Researcher: The target is the sensory transduction protein regX3 from Oscillospiraceae, possibly just one domain of it, and the binder is a nanobody. Both are numbered sequentially, with no antibody numbering scheme.

Target: MALPPREYELLLCLMRNKGQVLRREQLLDKVWGIDFEGGDRAVDGRIKVLRAALGPAGKQIRTVFKVGYKLEEGAHG

Starting nanobody: DVQLVESGGGLVQPGGSLRLSCAASESISSVELSAWYRQGPGEQRELVAVIADDEDTMYADSVKGRFTISRDNAKNMVYLLMSNLRPEDTAVYYCNRDLRPPWGQGTQVTVSS

The two are predicted to dock like this:
């Protein structure tokens, strides 16, 4: 299981902002760069690949409908 | 190429604690993601914990609140502190860099009364 560069950077971005909802455009800007022309739907495809690569842990990447994605914080205890 | 060496496994009673360590033979560049996986008898390798270079973490639901991943950048070491261990945690534990090969030999953790 090897993460392509885009999925790797997506995971990094989500982890660095754990618990916060990142809008698709924020993810696009941070990971693809502001000059990318493919639209924010590219994020959805990369999230799908990332979830698959993470297996059961990928469930912690939550879809926030109409907004974007977040990495759910783990519960203590 | 880089070799990963896990250590710190052993036999422990339910409720006990162990700390696993992961050493890489050589660092080629800064590692941004480090992870622990485990593989139980007859099972596929599954992700347990991930730590980013800023020390943000992610955990599998089955270990949340019981396991803590950490890293020591100066020593190029990654640790997994396991508390309140259960028989279900019995597995060979593997560390990983950037969620891709190579894999180490692993370290056996056995939780049994």
């Amino acid at each position: 299981m090897a993460l392509p560069p885009r999925e790797y950077e997506l995971l990094l971005c989500l982890m660095r902002n754990k618990g916060q909802v990142l809008r698709r455009e924020q993810l696009l800007d941070k990971v693809w760069g502001i000059d990318f022309e493919g639209g924010d739907r590219a994020v959805d495809g990369r999230i799908k690949v990332l979830r698959a690569a993470l297996g059961p842990a990928g469930k912690q990447i939550r879809t926030v409908f109409k907004v974007g994605y977040k990495l759910e914080e783990g519960a203590h205890g | 190429d880089v070799q990963l060496v896990e250590s710190g496994g052993g036999l422990v009673q339910p409720g006990g604690s162990l700390r696993l360590s992961c050493a890489a033979s050589e660092s080629i560049s800064s590692v941004e993601l480090s992870a622990w996986y485990r593989q139980g008898p007859g099972e596929q390798r599954e992700l347990v914990a991930v730590i980013a270079d800023d020390e943000d973490t992610m955990y599998a639901d089955s270990v949340k609140g019981r396991f803590t991943i950490s890293r020591d950048n100066a020593k190029n070491m990654v640790y997994l502190l396991m508390s309140n261990l259960r028989p279900e945690d019995t597995a060979v534990y593997y560390c990983n860099r950037d969620l891709r090969p190579p894999w180490g030999q692993g370290t056996q953790v056995t939780v049994s009364s």

What is the site like?

Modeller: It is largely helical. The target's Y8, L11, L12, M15 and L54 offer hydrophobic surface, with R16, A57, K59 and Q60 also in helices. L71 lies on a strand, and M1, A2, L3 and K18 in loops. All the structures and outcomes here are computed, and none is a measurement of binding.

Researcher: The starting nanobody has no reliable pose, so L99 in its CDR3 has no known partners. Should I expect L99H to boost binding?

Modeller: No, expect a decline. The histidine variant also fails to settle into a pose, so there are no contacts to explain the drop. The starting sequence remains our template, the design that each edit is made on and compared with.

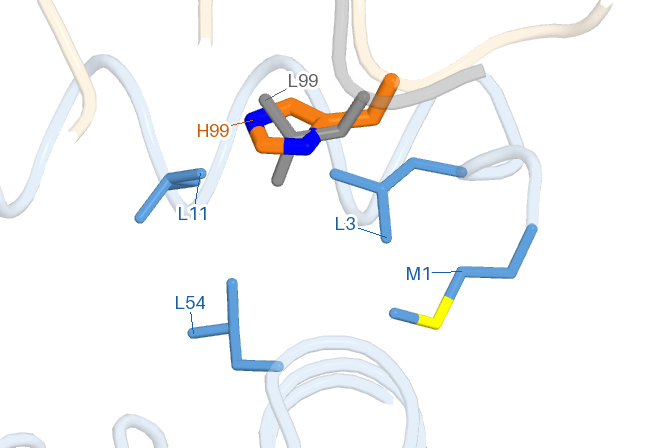
L99H, with the old side chain in gray, the new one in orange, and target residues M1, L3, L11 and L54 in blue. The close-ups each come from a single predicted structure, whose polar contacts are dashed; the text follows the consensus of the predictions, so the two can differ.

Researcher: P101, also in CDR3, likewise has no dependable contacts. Predict the consequence of P101L for target engagement.

Modeller: Probably stronger engagement, and P101L goes into the template. The nanobody now has a credible pose, although L101 itself makes no consistent contact with the target. Proline restricts the backbone, so replacing it may let the loop sit differently, but that is an inference.

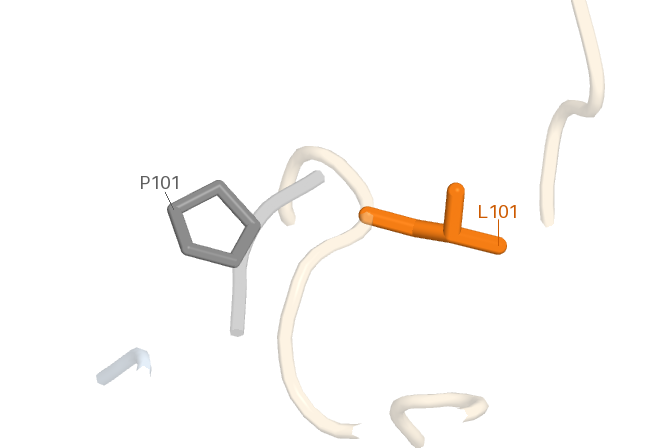
P101L, with the old binder laid onto the new pose and no target residue near enough to draw.

Researcher: In this pose, L33 in CDR1 rests against the target's Y8, L11 and L12, with a backbone hydrogen bond to Y8. Is L33Y a gain-of-affinity substitution?

Modeller: No, predicted affinity falls sharply, and the pose is no longer reliable. Tyrosine probably brings too much bulk, along with a polar hydroxyl, to a hydrophobic patch that leucine fits.

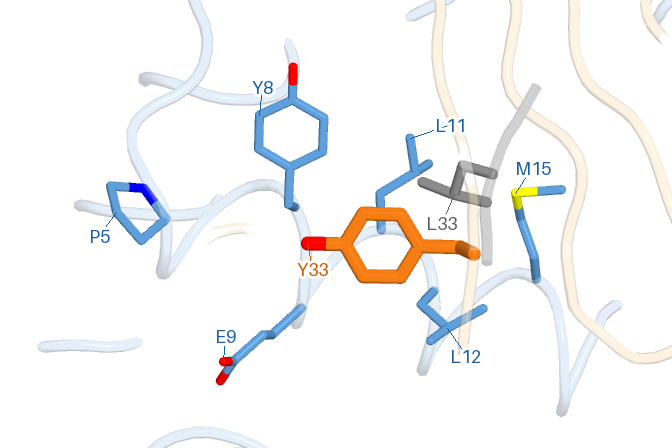
L33Y among target residues Y8, L11, L12 and M15.

Researcher: The binder's Y59, in CDR2, makes a backbone hydrogen bond to the target's Q60. Should I expect Y59K to boost binding?

Modeller: No, expect essentially no change, so the template keeps tyrosine. Lysine makes the same bond, and the neighbouring M58 gains contact with the target's L54. A bond made by the main chain need not depend on the side chain, which likely explains the tolerance.

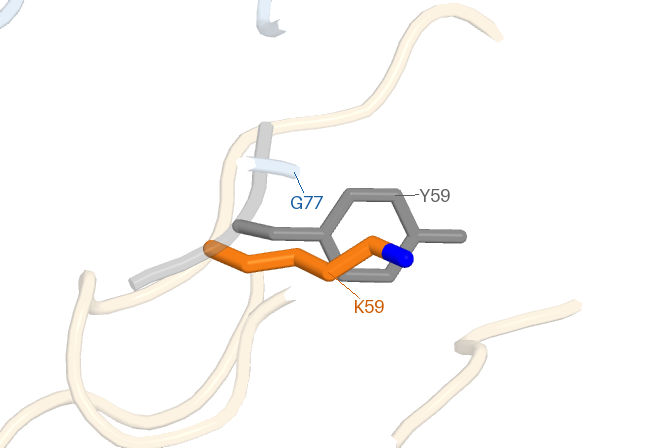
Y59K, with target residue G77.

Researcher: Back at L33, which lies on the target's Y8, L11 and L12, predict the consequence of L33F for engagement.

Modeller: Probably much weaker engagement, again without a trustworthy pose. Phenylalanine has no hydroxyl, so polarity alone cannot account for the tyrosine result. The size and flat shape of the ring are the likelier problem.

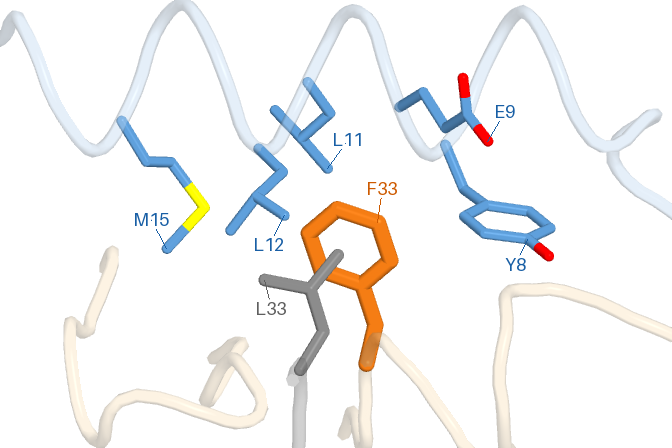
L33F beside target residues Y8, L11, L12 and M15.

Researcher: The binder's Y59 still has its backbone bond to the target's Q60. Is Y59A a gain-of-affinity substitution?

Modeller: No, predicted affinity is about the same, and the template stands. The bond survives with only a methyl group for a side chain, which suggests that the tyrosine ring adds little to this interface.

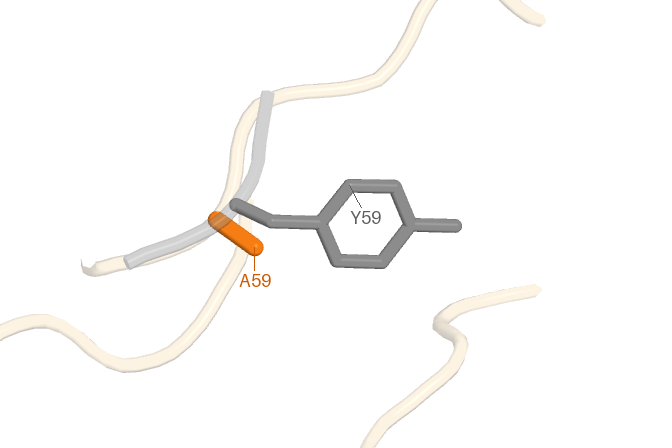
Y59A, with no target residue within drawing range.

Researcher: T57 in CDR2 makes a backbone hydrogen bond to the target's K18. Should I expect T57P to boost binding?

Modeller: No, expect little or no change, and threonine stays. Proline keeps the bond, presumably through its carbonyl, since it has no backbone NH. Elsewhere, the binder's A52 meets the target's M15 and its L99 forms a main-chain bond with A2, while its E32 loses a hydrogen bond to Y8. Those shifts may cancel out.

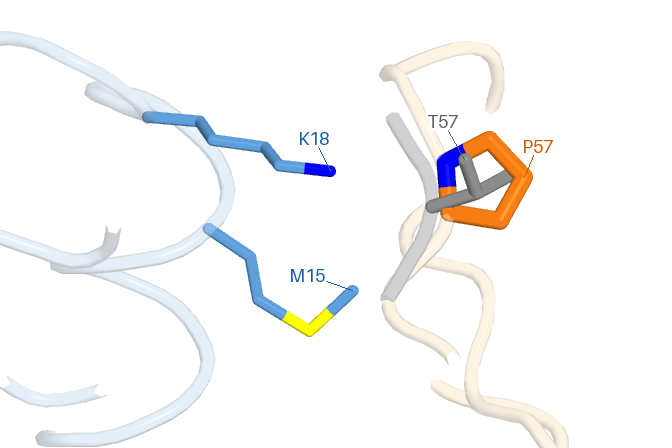
T57P near target residues M15 and K18.

Researcher: Predict the consequence of L33T, which puts a smaller residue where the binder's leucine meets the target's Y8, L11 and L12.

Modeller: Probably far weaker engagement, and the variant has no dependable pose. Threonine is short, polar and branched next to the backbone, so it likely cannot cover the hydrophobic surface that leucine reaches.

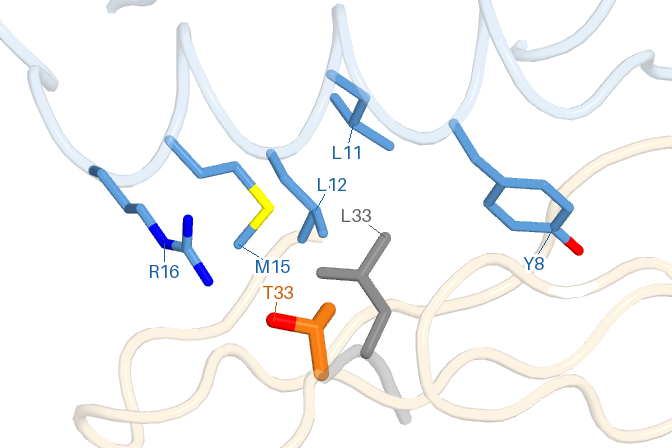
L33T with target residues Y8, L11, L12, M15 and R16.

Researcher: L33G removes that side chain altogether, from a residue that also bonds to the target's Y8 through its backbone. Is it a gain-of-affinity substitution?

Modeller: No, it greatly reduces predicted affinity, and the pose becomes uncertain. Glycine could in principle still make the backbone bond, so the missing side-chain packing is the likely cause, perhaps along with a floppier loop.

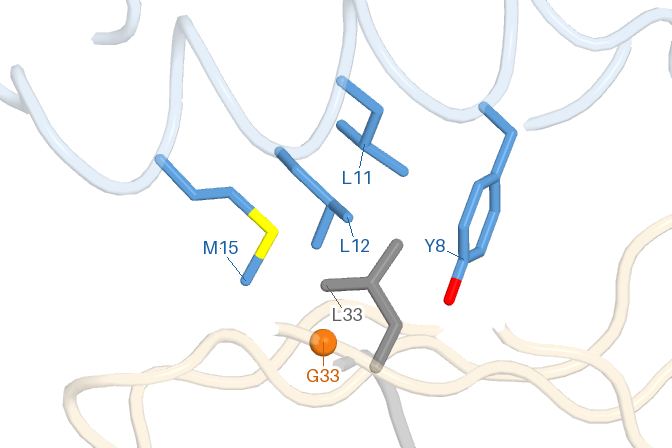
L33G facing target residues Y8, L11, L12 and M15.

Researcher: M58 in CDR2 nestles against the target's M15, A57, Q60 and L71. Should I expect M58V to boost binding?

Modeller: No, expect a decline. Valine keeps M15 and L71 but no longer reaches A57 or Q60. The binder's D61 also loses its hydrogen bond to Q60, though its W103 gains contact with the target's A2. Methionine's long, flexible chain seems better able to span this surface, and it stays.

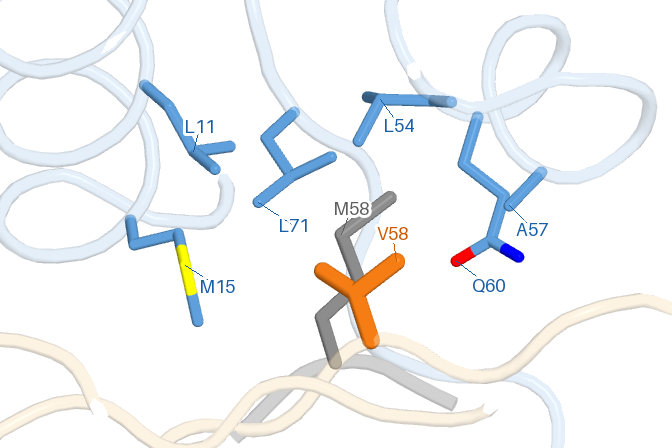
M58V with target residues L11, M15, L54, A57, Q60 and L71.

Researcher: The binder's D54, in CDR2, only grazes the target's R16. Predict the consequence of D54N for engagement.

Modeller: Probably stronger engagement, so D54N joins P101L in the template. Asparagine lightly brushes both M15 and R16. The binder's A52 now lies against the target's M15 and its D56 against K18, while its D61 loses the bond to Q60.

Giving up a negative charge near arginine is not an obvious gain. However, position 54 is within a run of acidic binder residues, and easing their mutual repulsion may help the loop settle.

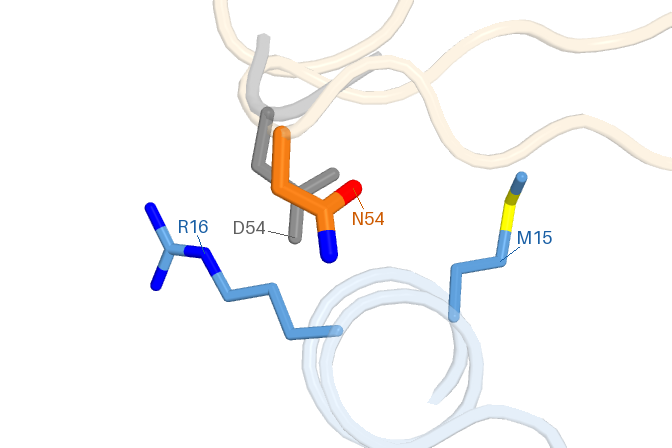
D54N next to target residues M15 and R16.

Researcher: The template's L101 has no lasting contact with the target. Is L101F a gain-of-affinity substitution?

Modeller: No, it lowers predicted affinity, and leucine stays. Phenylalanine finds no stable partner either, and the binder's E32 loses its hydrogen bond to the target's Y8. The effect looks indirect, and the contacts at position 101 do not explain it.

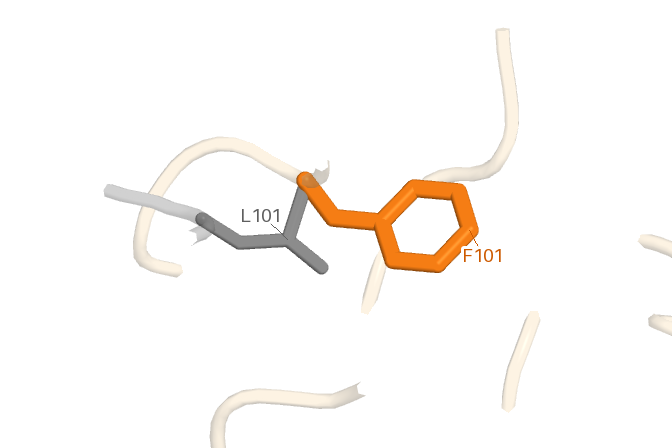
L101F, with no target residue close enough to show.

Researcher: D56 in CDR2 leans on the target's K18. Should I expect D56N to boost binding?

Modeller: Yes, a boost is likely, and the template takes on D56N. Asparagine keeps the K18 contact and adds a hydrogen bond to the backbone of the target's M15. The binder's L33 now reaches M15 as well. An amide can donate a hydrogen bond to a backbone carbonyl, which a charged aspartate cannot, and that plausibly accounts for the gain.

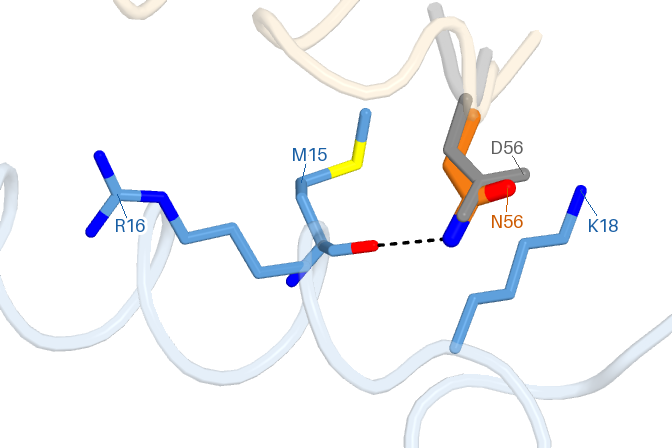
D56N with target residues M15, R16 and K18.

Researcher: In this template, the binder's L101 just skims the target's M1. Predict the consequence of L101P, restoring the original residue.

Modeller: Probably weaker engagement, so leucine is kept. Proline makes only a glancing contact with the target's A2, and the binder's M58 gains contact with L11. These small changes do not explain the loss, but the preference for leucine over proline holds even with the altered CDR2.

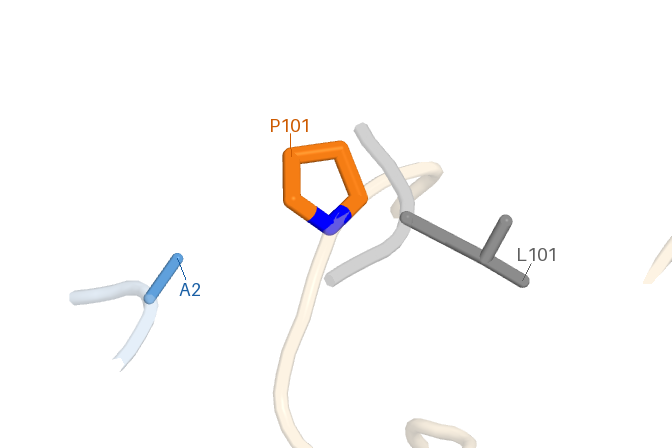
L101P near target residue A2.

Researcher: The binder's L33 now sits against the target's Y8, L11, L12 and M15. Is L33W a gain-of-affinity substitution?

Modeller: No, it reduces predicted affinity by a large margin. Tryptophan touches L3, Y8 and L11 but gives up L12 and M15. The binder's E32 and D98 both lose their hydrogen bonds to Y8. Its M58 gains the target's A57 and its D61 regains Q60, evidently without making up the difference. The large ring probably cannot fit where leucine does and disturbs the arrangement around Y8.

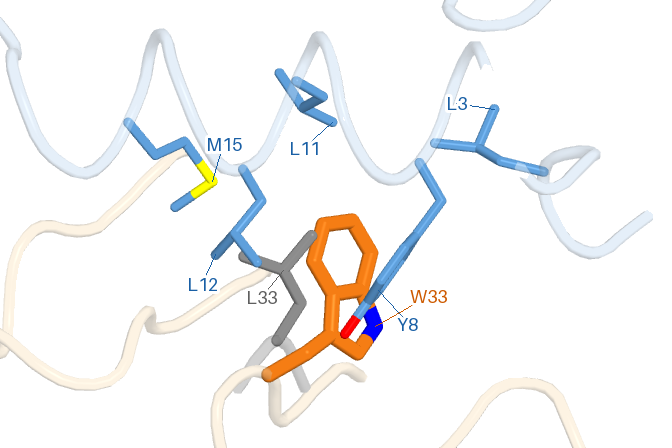
L33W among target residues L3, Y8, L11, L12 and M15.

Researcher: The binder's N56 bonds to the backbone of the target's M15 and rests on K18. Should I expect N56Q to boost binding?

Modeller: No, expect a decline, and asparagine stays. Glutamine still touches K18, but the bond to M15 is gone, as is the contact between the binder's L33 and M15. The amide is the same, so the extra methylene probably carries it out of position.

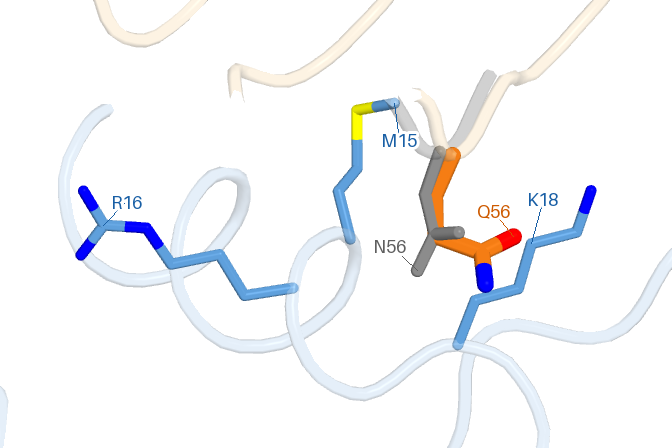
N56Q beside target residues M15, R16 and K18.

Researcher: Which design comes out best overall?

Modeller: The template carrying P101L, D54N and D56N. It is predicted to bind far better than the starting nanobody, with moderate confidence in the interface.

Final nanobody: DVQLVESGGGLVQPGGSLRLSCAASESISSVELSAWYRQGPGEQRELVAVIADNENTMYADSVKGRFTISRDNAKNMVYLLMSNLRPEDTAVYYCNRDLRLPWGQGTQVTVSS

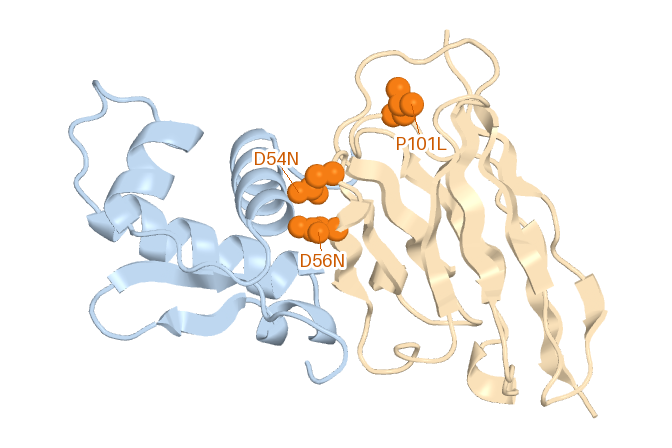
The whole final complex, with the target in pale blue, the binder in pale orange, and side chains that differ from the start as orange spheres.

Researcher: So what does this target want from a binder?

Modeller: The predictions favor well-fitted hydrophobic side chains at the centre. Leucine at binder position 33 covers the target's Y8, L11, L12 and M15, and aromatic rings, threonine and glycine all fare far worse. Methionine at 58 spans the target's M15, L54 and L71, and is favored over the shorter valine.

Along the polar edge, they favor asparagine over aspartate at binder positions 54 and 56, which in the final model bond to the backbone of the target's R16 and M15, respectively. Length matters at 56, where glutamine is disfavored. Binder positions 57 and 59 bond through their own backbones and tolerate the replacements tried. At 101, leucine is preferred to proline or phenylalanine, apparently for indirect reasons.

Other modelled contacts lack a direct test. The binder's E32 and D53 form salt bridges with the target's R16, and its D61 with K59. Its E32 and D98 hydrogen-bond to Y8, and its L99 lies on L3 and Y8, though histidine there was tried only before a pose emerged.

Overall, the predictions favor keeping those partners, offering short amides to the target's exposed backbone, and avoiding either extra bulk or lost reach on the hydrophobic patch.